# Nanobody design against RaiA

The target was the ribosome-associated translation inhibitor RaiA from the Parcubacteria group.

Target sequence: MQINIKATNLDLTPAIREYIETKIGSLKRFLKRFEDKSEVEVFVEIARTTKHHRKGNVFNAEATFSIGKKIFRAEHSDWDIRVAIDRVRDKLQEEINEYKEMKIEKYRKR

Starting nanobody, numbered sequentially along the chain: QVQLQESGGGLVQAGDSLRLSCAASGRTSGIKIMGWFRQAPGKEREFVAASFFGGLVADSVKGRFTISRNNAKNTVYLQMNSLKPEDTAVYYCVAVENFGVVDLGAEEEYDYWGQGTQVTVSS

All structures here were predicted, and every binding outcome was computed from them rather than measured.

## The CDR2 and CDR3 aromatics

Step 1, F52I+F99E, was predicted to diminish binding sharply. In the starting nanobody, F52 in CDR2 lay against target T64 and I71, and F99 in CDR3 against target I71 and R73. The variant could not be placed reliably on the target. Stripping both rings from around I71 may have been too much, though their effects could not be separated.

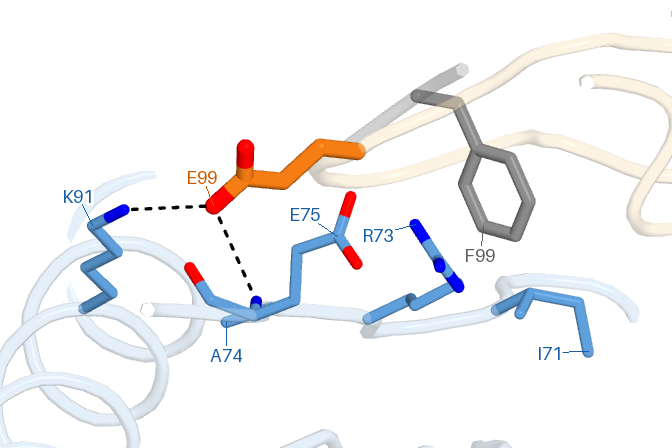
F99E near target I71, R73 and E75, with the old side chain gray, the new one orange and target residues blue. Dashes in these pictures mark polar contacts in a single prediction; only those that persist from model to model count as bonds in the text.

In step 2, F52G+N98S+V102L gave a far poorer predicted binder, again without a trustworthy pose. Glycine removed the side chain at binder position 52 altogether. Binder N98 had only grazed target R73 and E75, while V102 had rested on target I71 and hydrogen-bonded to it backbone to backbone.

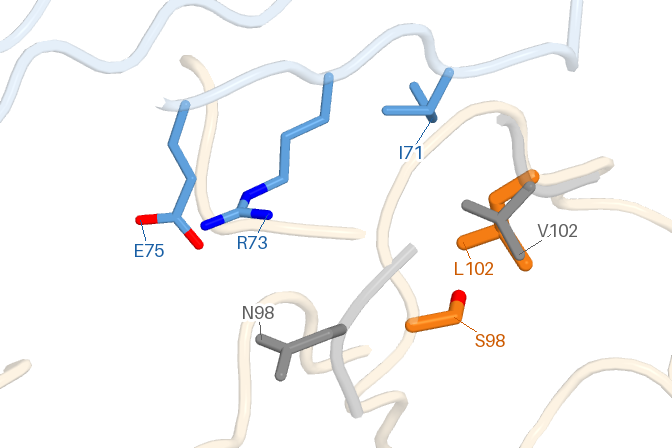
V102L and N98S with target I71, R73 and E75.

F52L+N98S, step 3, was also predicted to diminish binding greatly. The complex remained uncertain even with binder V102 intact. Since N98 had contributed little contact, the likelier cause was that leucine could not replace the flat ring over target T64 and I71. The starting design remained the baseline.

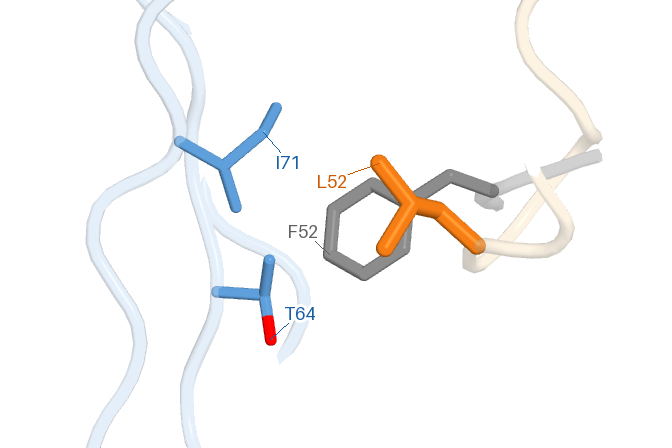
F52L beside target T64 and I71.

Step 4 made F52Y+F53L+G54R, which was predicted to boost binding. Binder Y52 kept the ring's packing and added hydrogen bonds to target E62, T64 and R73, as suits a hydroxyl beside polar side chains. L53 covered target F43 and T64 as phenylalanine had. Where glycine had made no lasting contact, R54 lay against target F43 and formed a salt bridge with E41. No single change could be credited, and all three entered the baseline.

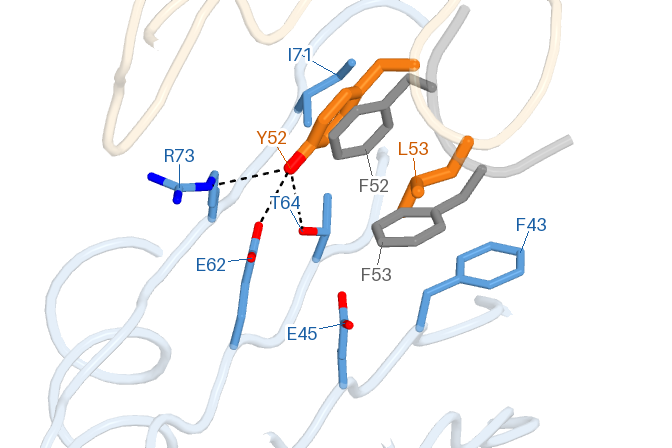
F52Y and F53L among target F43, E62, T64, I71 and R73.

## Along the target strand from K69 to R73

With K32R+G100S in step 5, predicted binding was essentially unchanged. In CDR1, R32 leaned on target R73 but, like lysine, put a positive charge next to it. Binder S100 kept glycine's backbone hydrogen bond to R73. The chemistry had hardly shifted, and neither change was adopted here.

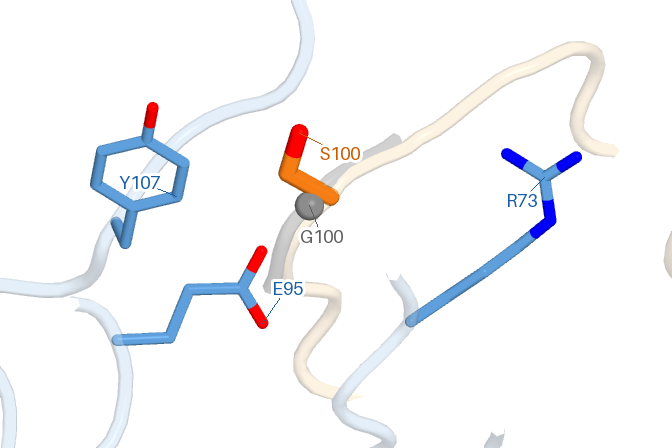
G100S with target R73 and E95.

K32D+N98W+V102L made a poorer predicted binder in step 6. Binder D32 turned the charge repulsion into a salt bridge with target R73, W98 spread across target T64, I71, F72 and R73, and L102 preserved valine's contacts. However, binder Y52 lost its hydrogen bonds to target E62 and R73 and now touched S66, while L53 left target T64. The bulky tryptophan may have displaced CDR2, costing more than the new contacts returned.

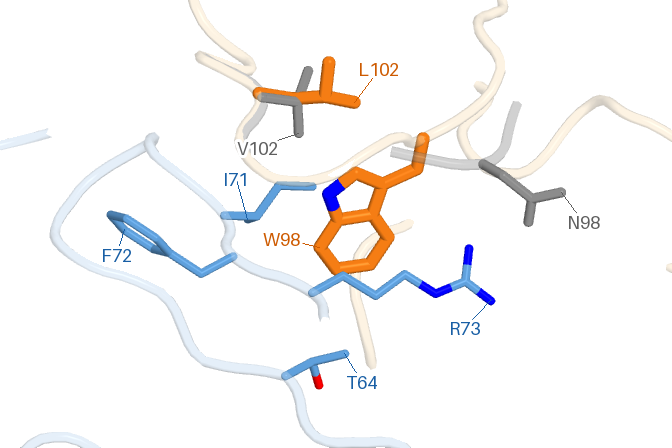
V102L and N98W against target T64, I71, F72 and R73.

Step 7, G100H+V102Y, was predicted to diminish binding severely. The original binder residues had paired their backbones with target R73 and I71, like one strand lying along another. No dependable pose emerged with the replacements, perhaps because one or both rings crowded that pairing.

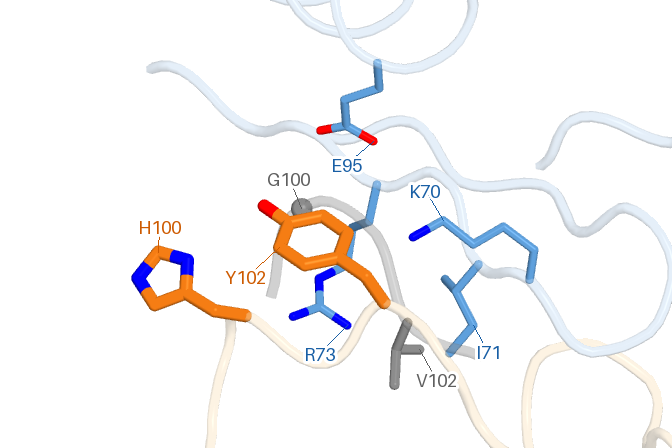
V102Y and G100H near target K70, I71, R73 and E95.

A much poorer predicted binder came from step 8, Y52L+F99Y+V102A, for which the model found no convincing arrangement. Leucine removed the ring and hydroxyl at binder position 52, alanine offered less surface to target I71, and Y99 added a hydroxyl where phenylalanine had met I71 and R73. The result matched the earlier non-aromatic variants at 52 without isolating that change.

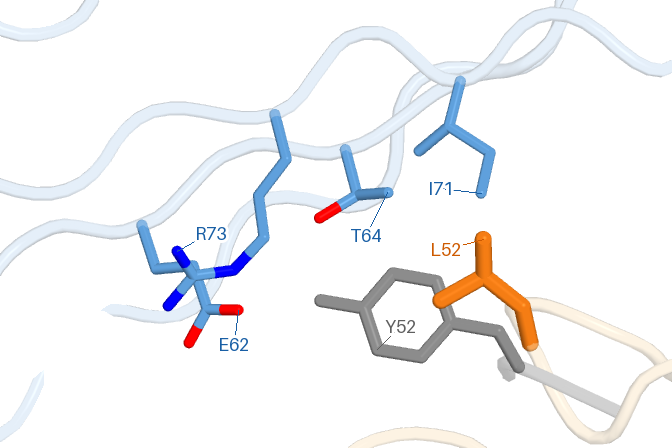
Y52L with target E62, T64, I71 and R73.

In step 9, D103F+L104I was predicted to diminish binding. Binder F103 lay along target K69 and K70 but could not reproduce aspartate's salt bridge to K70. I104 retained leucine's backbone bond to target K69 and its packing on K69 and I71, while binder L56 lost touch with K69. Removing an acid from this lysine-rich stretch was a plausible cause.

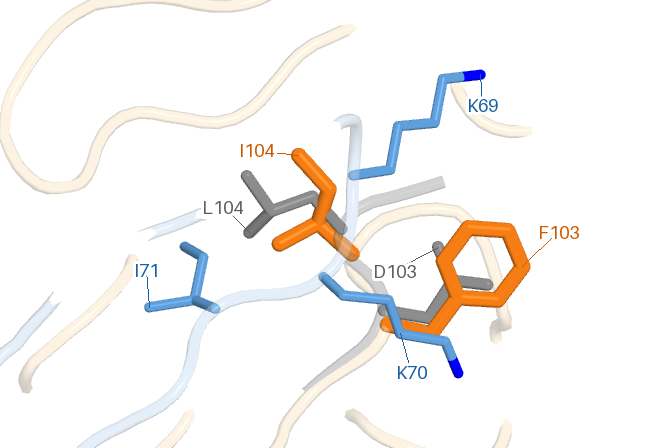
L104I and D103F alongside target K69, K70 and I71.

Step 10 introduced G55N+G100S and produced a better predicted binder, which became the baseline. Binder position 55 had no persistent target contact before or after, S100 kept the backbone bond to target R73, and Y52 lost its hydrogen bond to R73. These contacts did not explain the gain. Replacing glycines may have steadied the loops, although G100S had brought no benefit alongside K32R.

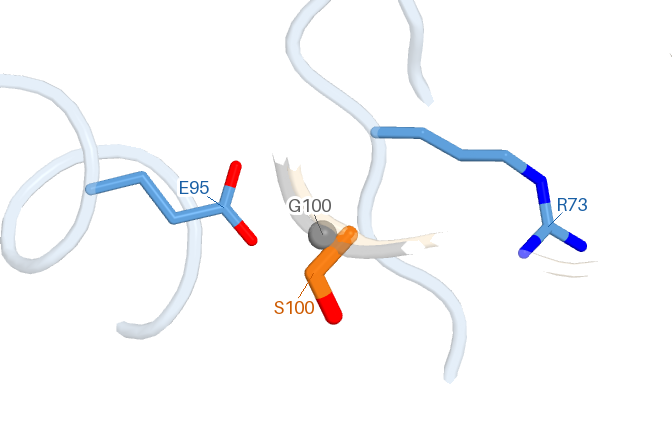
G100S next to target R73 and E95.

For I33S+F99Y+V101L in step 11, predicted binding fell steeply, and the pose was unresolved. Binder I33 had just brushed target I71, whereas F99 had packed against I71 and R73 and made a backbone hydrogen bond to R73. V101 had sat against target F72 and the helix residue E95. F99Y had also featured in step 8, casting suspicion on it, but both times it came with other changes.

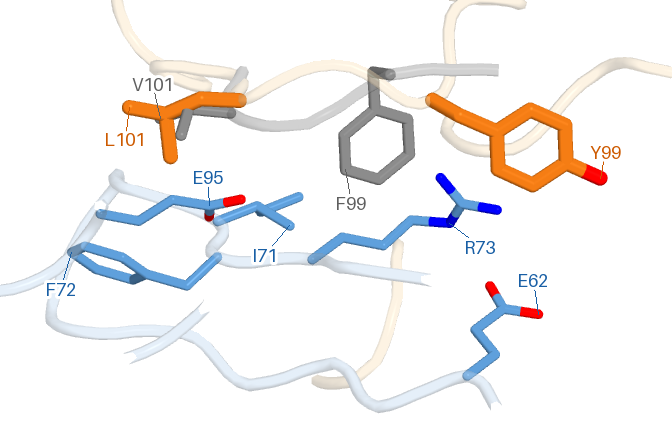
V101L and F99Y with target E62, I71, F72, R73 and E95.

S100G+L104F, step 12, yielded a far poorer predicted binder. Both binder positions kept their backbone bonds, and F104 still covered target K69 and I71. Elsewhere, binder L56 came away from target K69 and F99 lost its backbone bond to R73. These modest losses hardly explained so large a drop. Glycine had served at 100 in earlier baselines, so the larger ring at 104 may have contributed.

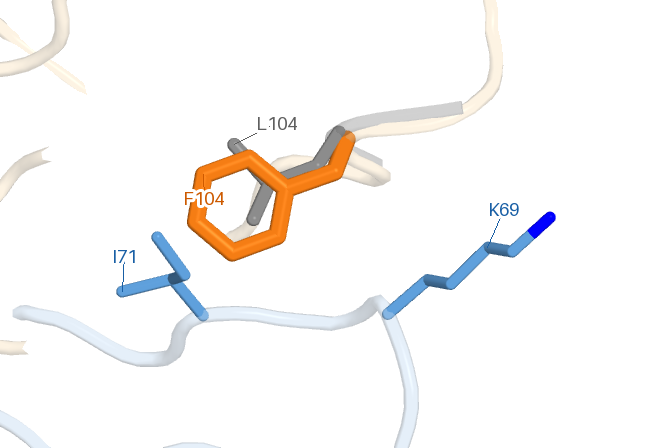
L104F beside target K69 and I71.

## CDR2 and the surface around target F43

Step 13, L53D+R54Y+L56F, was predicted to diminish binding. Binder D53 gave up leucine's packing on target F43 and T64 and brought a negative charge close to E62. Y54 stayed on target F43 without the E41 salt bridge, and F56 contacted target S66 and I71 instead of K69. Binder Y52 shifted from target I71 toward R73, regaining that hydrogen bond. Trading a hydrophobic contact for repulsion at 53 seemed the most likely liability.

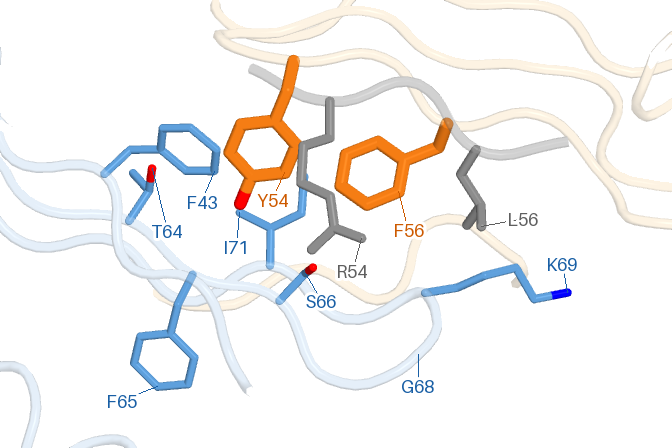
R54Y and L56F near target F43, T64, S66, K69 and I71.

R54M+E109D was predicted to boost binding in step 14, and both changes were carried into the baseline. Binder M54 packed against target F43, so the E41 salt bridge proved dispensable in the model. Binder position 109 had no regular target contact with either acid. K32 now rested on target R73, while L56 left K69. A flexible, nonpolar methionine may suit F43 better than arginine, but an indirect effect of D109 could not be excluded.

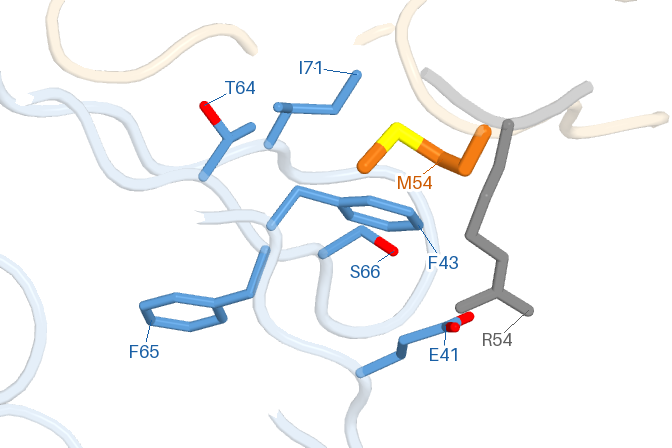
R54M with target E41, F43 and T64.

The design from step 15, K32L+Y52W, was a poorer predicted binder. Binder L32 stayed against target R73 without the like charge. W52 reached across target F43, T64, F65, S66 and I71, and L56 returned to K69. Lost, however, were the hydrogen bonds that the baseline's Y52 made to target E62 and R73, suggesting that wider packing did not make up for them.

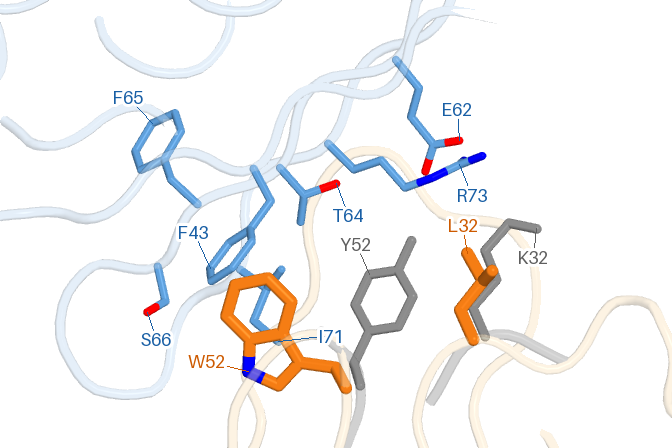
Y52W and K32L among target F43, E62, T64, S66, I71 and R73.

In step 16, Y52F+M54S+S100T was predicted to diminish binding. Binder F52 packed on target T64 and I71 but had no hydroxyl for E62 and R73, and S54 no longer held contact with target F43. T100 kept the backbone bond to target R73, while binder K32 lost its packing there and N98 its hydrogen bond. Any of these losses could have mattered.

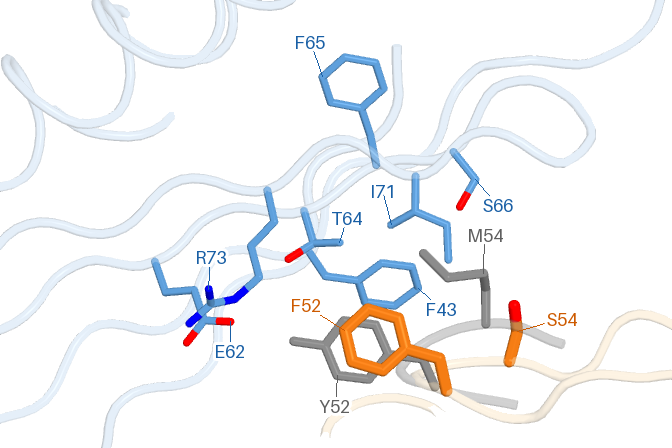
Y52F and M54S with target F43, E62, T64, I71 and R73.

## The complex and the target's preferences

The best design overall came from step 14 and carried F52Y+F53L+G54M+G55N+G100S+E109D relative to the start. It was a far better predicted binder than the starting nanobody, with a confidently modelled interface.

Final sequence: QVQLQESGGGLVQAGDSLRLSCAASGRTSGIKIMGWFRQAPGKEREFVAASYLMNLVADSVKGRFTISRNNAKNTVYLQMNSLKPEDTAVYYCVAVENFSVVDLGAEEDYDYWGQGTQVTVSS

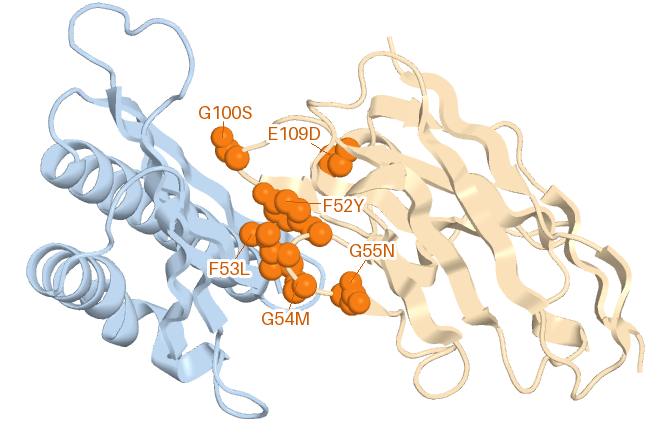
The whole final complex, with the target pale blue, the binder pale orange and side chains that differ from the start as orange spheres.

The predictions favored a CDR3 that paired its backbone with target R73, I71 and K69 through binder positions 100, 102 and 104. The preferred side chains were a small serine at 100, valine at 101 against target F72 and E95, valine at 102 and leucine at 104 against I71, and aspartate at 103 for K70. Phenylalanine at 99 covered target I71 and R73, and every design that replaced it lost a reliable pose.

In CDR2, the predictions favored tyrosine at 52, with its ring on target T64 and its hydroxyl available to E62 and R73. Nonpolar leucine and methionine at 53 and 54 suited target F43. Binder N55 and D109 accompanied gains without steady contacts of their own.

Because changes always came in groups, the cautions were inferences. The predictions argued against non-aromatic residues at binder position 52, an acid at 53, loss of the acid at 103, and bulky rings at 98, 100, 102 or 104. Designs that relieved the like charge between binder K32 and target R73 showed no net predicted gain, and both also lost the hydrogen bonds from position 52 to target E62 and R73.